A lone phenylalanine stands among charged side chains at one end of a helical site on the target, a phosphate transport regulator from Pyrobaculum.

Target sequence: MQRLRKVFSSGLDELKERIDSHLRLSQDSLRILQETIASRNLDKSAVDEAVRKITALEREGDEIVRDVVDRVAQGAVVPTVTNVVLVLLDNVDNILDMIYFAAKEIRRGRHLWTNDAIYSIVSAELKEMLDLVRTMLEYLQTMIKTNKAEDLRRYARIISSLEEEIDEIKENILDKVYALSLNAVEFNHIVSLIYTADKIADNIQDAAYHLATVVTSV

Starting minibinder, the first baseline: SREALEQQMEVAEAIVEFYERKIQRREPFDSFNGDDDDDARPPIRPLEEYRERAERTLEQLREAYEAFDQ

The predicted pose of the binder on its target:
């Protein structure tokens, strides 16, 4: 009995280690993304390099996803835990996907930042959203490293509170953007960035929920 | 046993669904981006191969399950 529990616990711990490695890729990608919005005058070569780095991290993420799914297929966790682990992995992978999407959108639309109304939002509200996302991601990584139900509930509440702040910033930006006389390309660019940041936060919140479910199910 | 087959089928189904979701997230952007440089995402085809492998495993498990009842 104890030998079997140790094997199942070791299997889940190894999957959590792989998921934590994936989250580190998101941490690195987010830092690079934040650096690209910190300077209005970042040249094209520097933006292209940032996108290349984030793309390479996204490719590493795909390898981790493959490894985790293969381990699940080989019985690394009991079948009753399988669905929750795969949903958690899906949310974690989507965090990195959305950072990659944001980086590509910035490269595509950075020439629009000559409009002061656009760059005002990028350098203030979007920056604030991404700072909160980084804090959320740090709490999620802390959650992956603990098995204490009380701590998991506390971290999940903090993450939910931060998501609420991000949602409020998003709503205020949307009201502001609808009041501006932006052309369609400008509107699409800024709205795409804002929704992408919100989506990252939603995925972190969902991952925290499923992580708490996985840990308390074992 | 019957229960073991049912559990294996559930795992295979979950893996198929996982890859379906990942392909769906990636597919719309690949068709519009048209990027031809070294910062392009990996193609969808390997993901489709992984999904197809899981589907074949599921099919084999379903056949075994039906034979078990006979």
């Amino acid at each position: 009995m104890q030998r079997l529990r140790k094997v199942f616990s070791s299997g889940l711990d190894e999957l959590k280690e792989r998921i934590d490695s994936h989250l580190r890729l998101s941490q690195d990608s987010l830092r690079i993304l934040q650096e690209t919005i910190a300077s209005r005058n970042l040249d094209k070569s520097a933006v292209d390099e940032a996108v290349r780095k984030i793309t390479a991290l996204e490719r590493e993420g795909d390898e981790i996803v493959r490894d985790v799914v293969d381990r699940v297929a080989q019985g690394a966790v009991v079948p009753t835990v399988t669905n929750v682990v795969l949903v958690l992995l899906d949310n974690v992978d989507n965090i990195l996907d959305m950072i990659y999407f944001a980086a590509k959108e910035i490269r595509r639309g950075r020439h629009l930042w000559t409009n002061d109304a656009i760059y005002s939002i990028v350098s203030a509200e979007l920056k604030e959203m991404l700072d909160l996302v980084r804090t959320m991601l740090e709490y999620l990584q802390t959650m992956i490293k603990t098995n204490k139900a009380e701590d998991l509930r506390r971290y999940a509440r903090i993450i939910s509170s931060l998501e609420e702040e991000i949602d409020e910033i998003k709503e205020n930006i949307l009201d502001k953007v609808y009041a501006l006389s932006l052309n369609a390309v400008e509107f699409n660019h800024i709205v795409s960035l804002i929704y992408t940041a919100d989506k990252i936060a939603d995925n972190i919140q969902d991952a925290a929920y499923h992580l708490a479910t996985v840990v308390t199910s074992v | 046993s019957r229960e073991a087959l049912e559990q294996q089928m559930e795992v295979a189904e979950a893996i198929v669904e996982f890859y379906e979701r990942k392909i769906q997230r990636r597919e719309p952007f690949d068709s519009f981006n048209g990027d031809d440089d070294d910062d392009a995402r990996p193609p969808i085809r390997p993901l489709e191969e992984y999904r197809e492998r899981a589907e074949r495993t599921l099919e084999q498990l379903r056949e075994a399950y039906e034979a078990f009842d006979q």

Structures and outcomes alike are computed rather than measured, with each effect drawn from a comparison of predicted interfaces. Every replacement is in the binder, and the partners its residues contact belong to the target.

## Mutant 1

Would p.Ile15Val, p.Tyr19Phe, p.Asn33His and p.Asp39Arg help or hurt the interaction?

They are predicted to hurt greatly. Loop residue Asp39 touches the target's Val51 and Thr55 and pairs with Arg107, whereas Arg39 finds no steady partner, plausibly through charge repulsion. In helix 1, Val15 loses target Ala73, while Phe19 and His33 preserve the old contacts.

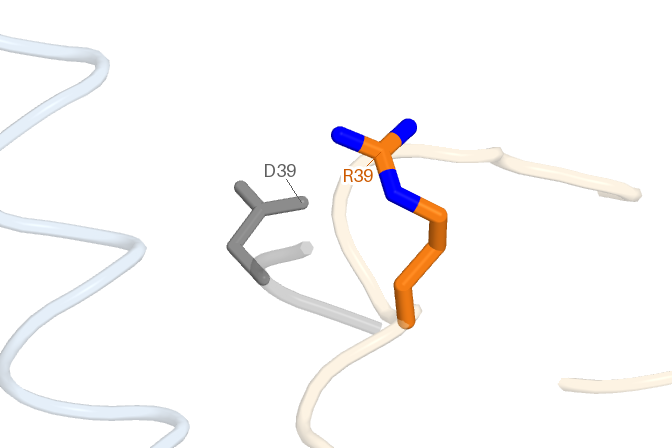
The p.Asp39Arg site, with the old binder laid onto the new pose, shows the old side chain in gray and the new in orange; target residues, blue elsewhere, are too distant to draw. Only one of the repeated predictions is pictured each time, with dashes for its possible hydrogen bonds; some don't hold up in repeat predictions, and the text doesn't count them.

## Mutant 2

Is binding tighter, looser or the same with p.Phe18Asn, p.Tyr19Gln, p.Arg25Tyr and p.Arg41Gln?

Much looser, by prediction. The mutant cannot be placed reliably, so its contacts are unknown. It probably misses both the aromatic packing around target Val69 and the arginines' salt bridges to Glu58, Asp90, Asp93 and Asp97.

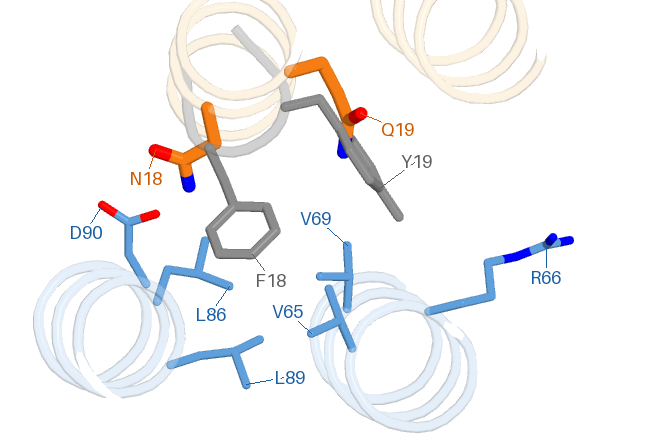
The p.Phe18Asn and p.Tyr19Gln replacements are laid onto the earlier pose beside target Val65, Val69 and Leu86.

## Mutant 3

What do p.Lys22Val, p.Arg41Val and p.Glu63Ala do to complex formation?

They are predicted to leave it about unchanged, and are not kept. The valines give up salt bridges from Lys22 to target Asp62 and Asp93, and from Arg41 to Glu58 and Asp97. Position 63 has no steady partner either way. New contacts from binder Arg26 to Asp93 and Phe29 to Met98 may compensate.

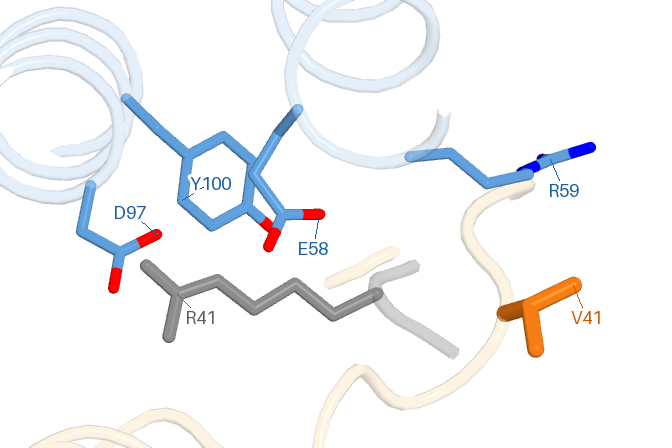
The p.Arg41Val replacement appears with target Glu58, Arg59, Asp97 and Tyr100.

## Mutant 4

Put plainly, do p.Ala14Asn, p.Asp38Glu and p.Tyr50Arg help or harm binding?

They help predicted binding, and all three enter the baseline. Asn14 rests against target Asn83, which the smaller alanine only grazes. In helix 2, Arg50 trades tyrosine's hydrogen bond to target Arg66 for a salt bridge with Asp62, although it stays near Arg66's like charge. These gains apparently outweigh losing position 38's backbone hydrogen bond to Arg59 and binder Arg26's salt bridges.

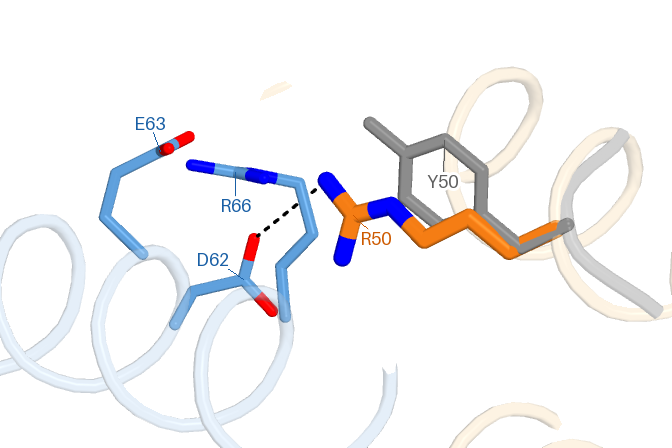
The p.Tyr50Arg replacement appears with target Asp62, Glu63 and Arg66.

## Mutant 5

Are p.Ile15Ala, p.Tyr19Asp, p.Phe29Tyr and p.Leu47Gln an improvement?

No, a large predicted regression, with no dependable pose. Binder Ile15 and Tyr19 cover target Val69, so shrinking one and charging the other may spoil a hydrophobic patch. The effects at Phe29, against target Phe101, and Leu47, just brushing Asp62, cannot be separated out.

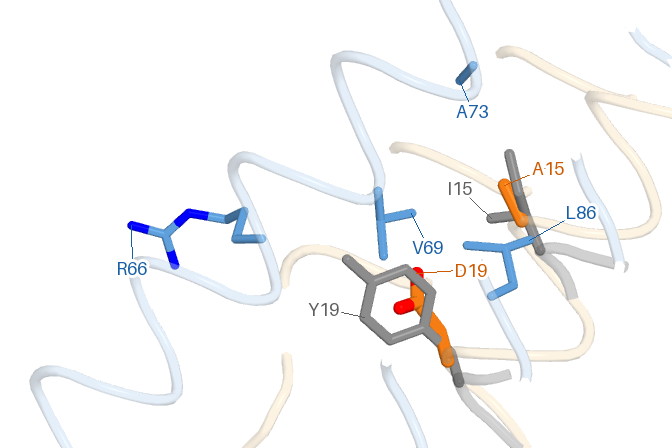
The p.Ile15Ala and p.Tyr19Asp replacements appear with target Arg66, Val69, Ala73 and Leu86.

## Mutant 6

Do p.Ala12Gln, p.Lys22Val, p.Phe32Tyr and p.Asn33Phe strengthen or weaken the complex?

They strengthen the modelled complex, and all four join the baseline. Where Phe32 has no steady contact, Tyr32 lies against target Phe101 and hydrogen-bonds to Glu105 and Asn188, presumably through its added hydroxyl; it also has a backbone hydrogen bond with Arg108. Phe33 exchanges asparagine's hydrogen bond to Arg108 for packing across Phe101, Lys104, Glu105 and Arg108. Gln12 and Val22 scarcely reach the target, so the rings are the likelier cause, though neither is tested alone.

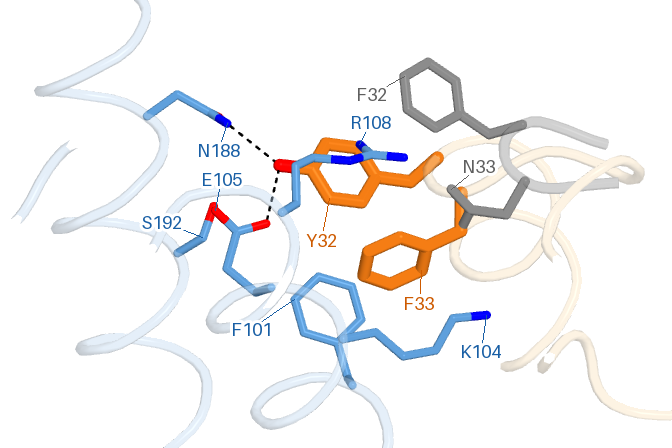
The p.Asn33Phe and p.Phe32Tyr replacements appear with target Phe101, Glu105, Arg108 and Asn188.

## Mutant 7

Would p.Tyr32Asp, p.Asp37Ile and p.Asp39Asn help or hurt?

They are expected to hurt. In this baseline, loop residue Asp37 pairs with target Lys104 and Arg107, and Asp39 with Arg107; the neutral replacements forfeit those bridges. Asp32 gains one to Lys104 but loses tyrosine's contacts, and binder Phe33 sheds much of its packing.

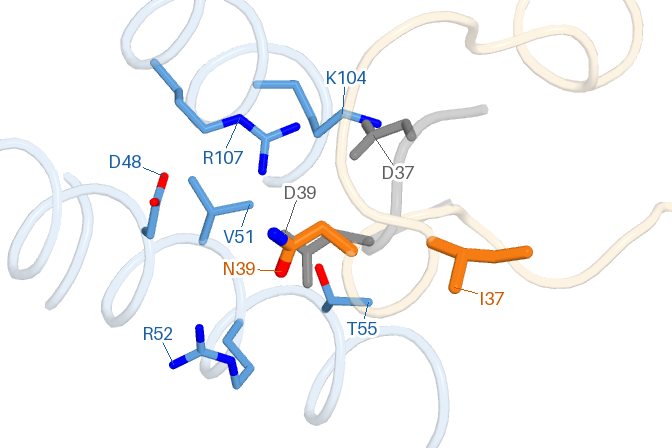
The p.Asp39Asn and p.Asp37Ile replacements appear with target Val51, Lys104 and Arg107.

## Mutant 8

What is the verdict on p.Ile15Ala, p.Val22Ala and p.Phe33His: tighter, looser or the same?

Far looser in the prediction, with the binder's placement uncertain. Alanine probably cannot reach target Val69 and Ala73 as Ile15 does, and histidine offers Phe101 a smaller, more polar ring. Val22 has little contact to lose.

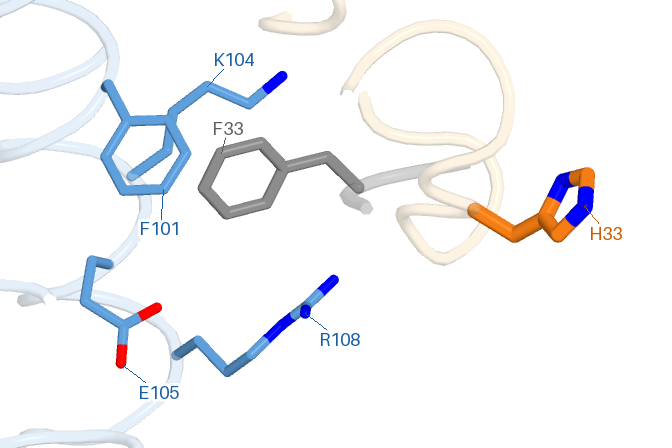
The p.Phe33His replacement is laid onto the earlier pose beside target Phe101, Lys104, Glu105 and Arg108.

## Mutant 9

How do p.Tyr19Phe, p.Tyr32Ile, p.Asp39Tyr and p.Ala40Val affect complex formation?

It is predicted to be strongly disfavoured. Ile32 loses tyrosine's hold on the target, and Val40 loses the backbone hydrogen bond to Arg59. Tyr39 gains contacts with target Asp48 and Arg52 but cannot form the Arg107 salt bridge. Phe19 still covers Val69. Extra bulk in the loop seems poor compensation for the losses.

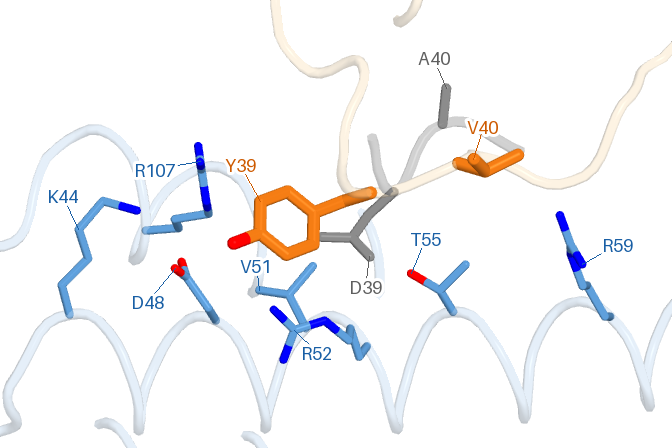
The p.Asp39Tyr and p.Ala40Val replacements appear with target Asp48, Val51, Arg59 and Arg107.

## Mutant 10

Simply put, do p.Val11Ala, p.Phe18Tyr, p.Arg25His and p.Phe33Asn help or harm?

They severely harm predicted binding, leaving no trustworthy pose. Binder Phe18 sits among target Val65, Val69, Leu86 and Leu89, where a hydroxyl may be costly to bury. Histidine lacks Arg25's reach and dependable charge, while the other replacements trim side chains that meet target Pro79 and Phe101.

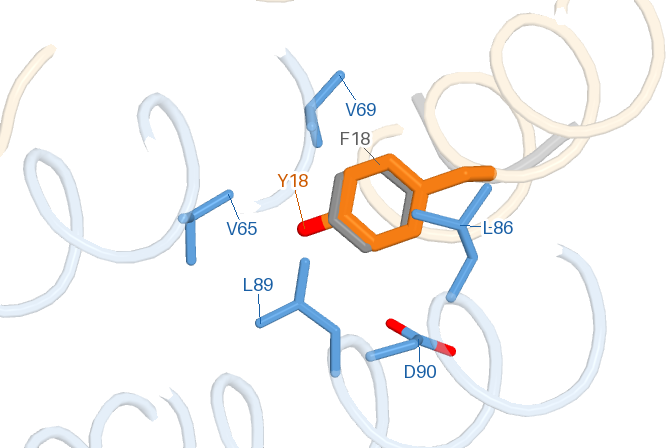
The p.Phe18Tyr replacement appears with target Val65, Val69, Leu86, Leu89 and Asp90.

## Mutant 11

Do p.Asn14Arg, p.Arg21Lys, p.Phe29Trp and p.Arg50Ser improve binding?

No, the computed result is a regression. Lys21 keeps the charge but loses the bridge to target Asp90, perhaps for lack of reach. Trp29, though larger, retains Phe101 without Tyr100 or Lys104. Arg14 loses Thr82, and Ser50 gives up Arg50's current salt bridge with Asp70.

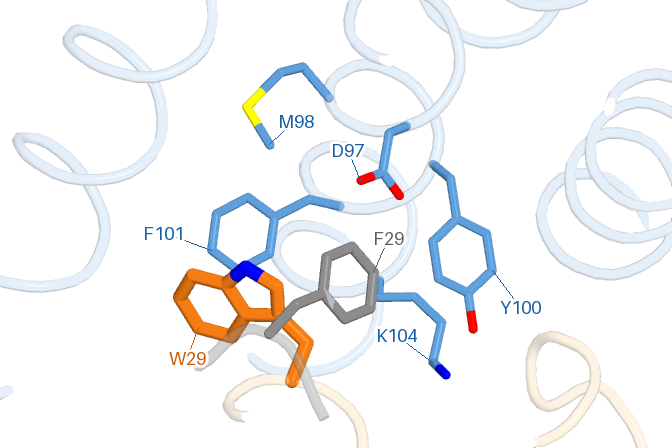
The p.Phe29Trp replacement appears with target Tyr100, Phe101 and Lys104.

## Mutant 12

Do p.Glu10Phe, p.Phe18Trp, p.Arg25Tyr and p.Ala40Met strengthen or weaken the complex?

They are predicted to weaken it sharply, and no reliable arrangement emerges. Tryptophan may overfill Phe18's pocket, and tyrosine cannot reproduce Arg25's bridges to the target's aspartates. What happens at Glu10, which has no steady partner, or to Ala40's bond with Arg59 is unclear.

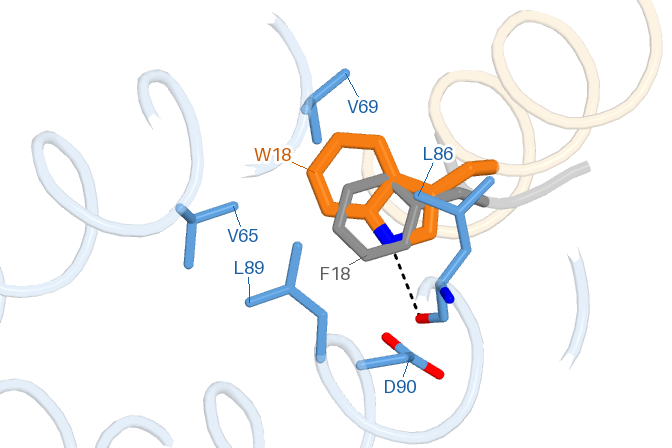
The p.Phe18Trp replacement appears with target Val65, Val69, Leu86, Leu89 and Asp90.

## Mutant 13

Would p.Asn14Ala, p.Asp37Ser and p.Arg50Tyr help or hurt the interaction?

They hurt it, as modelled. Ala14 only skims target Thr82 and Asn83, where asparagine sits snugly, and Tyr50 swaps the Asp70 bridge for a hydrogen bond to Arg66. Both restore starting residues, but Ser37 also loses the bridges to Lys104 and Arg107, so the blame cannot be assigned.

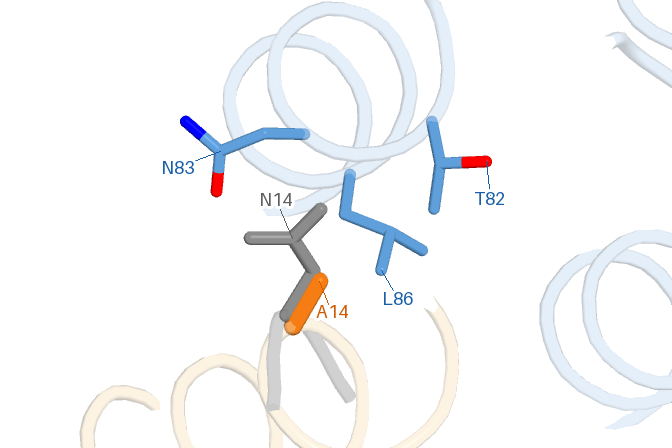
The p.Asn14Ala replacement appears with target Thr82, Asn83 and Leu86.

## Mutant 14

Do p.Glu17Ala, p.Phe33Gln and p.Arg50Lys make binding tighter, looser or the same?

Looser, by prediction. Gln33 keeps none of phenylalanine's packing, and binder Tyr32 loses its Phe101 contact and Glu105 hydrogen bond, suggesting that one ring supports the other. Lys50 stays near target Arg66 without bridging to Asp70. Position 17 loses only a glancing contact with Asn83.

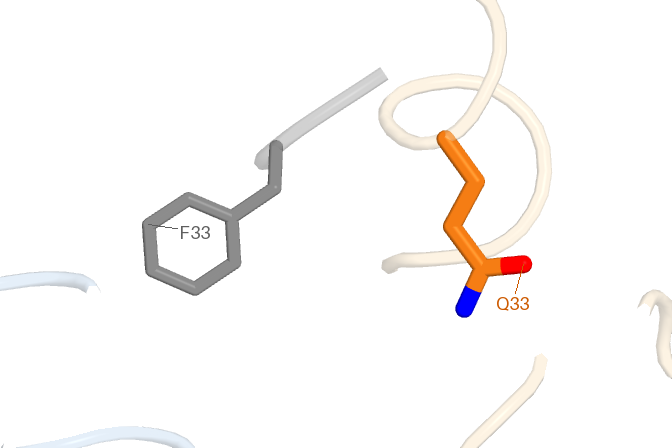
The p.Phe33Gln site is shown with the old binder laid onto the new pose and no target residue near enough to draw.

## Mutant 15

What happens to complex formation with p.Glu17Leu, p.Phe18Leu, p.Arg21Asp and p.Phe29Leu?

It is predicted to be heavily disfavoured. Leu18 keeps only target Asp90 and Leu29 only Phe101, so hydrophobicity without the rings' shape seems insufficient. Asp21 turns a salt bridge with Asp90 into a likely repulsion. Leu17 makes no lasting contact.

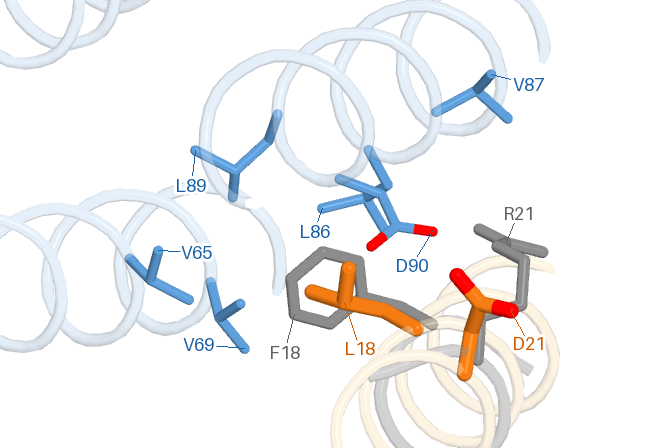
The p.Phe18Leu and p.Arg21Asp replacements appear with target Val65, Val69, Leu86, Leu89 and Asp90.

## What the target wants

Mutant 6 is the best design overall, predicted to bind far better than the start. It carries p.Ala12Gln, p.Ala14Asn, p.Lys22Val, p.Phe32Tyr, p.Asn33Phe, p.Asp38Glu and p.Tyr50Arg.

Final sequence: SREALEQQMEVQENIVEFYERVIQRREPFDSYFGDDDEDARPPIRPLEERRERAERTLEQLREAYEAFDQ

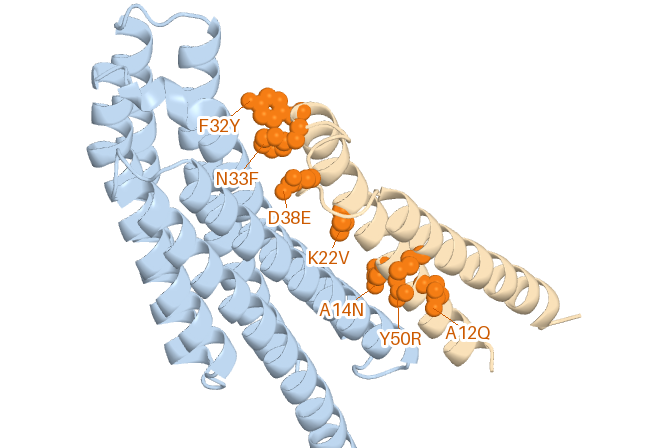
The final complex shows the target in pale blue and the binder in pale orange, with side chains that differ from the start as orange spheres.

Because replacements always come in groups, each preference is an inference. The predictions favor phenylalanine at binder position 18, flanked by Val11, Ile15 and Tyr19, on the target's hydrophobic patch. They favor arginines at 21 and 25 facing the aspartates around target Asp90, and Phe29, Tyr32 and Phe33 around target Phe101. In the loop they favor aspartates at 37 and 39 facing target Lys104 and Arg107. Binder Asn14 and Arg50 appear useful, while Lys22's salt bridges seem dispensable.

The predictions argue against shrinking binder Ile15, resizing Phe18 or making it polar, replacing the rings at 32 and 33, and removing or reversing the charges at 21, 25, 37 and 39.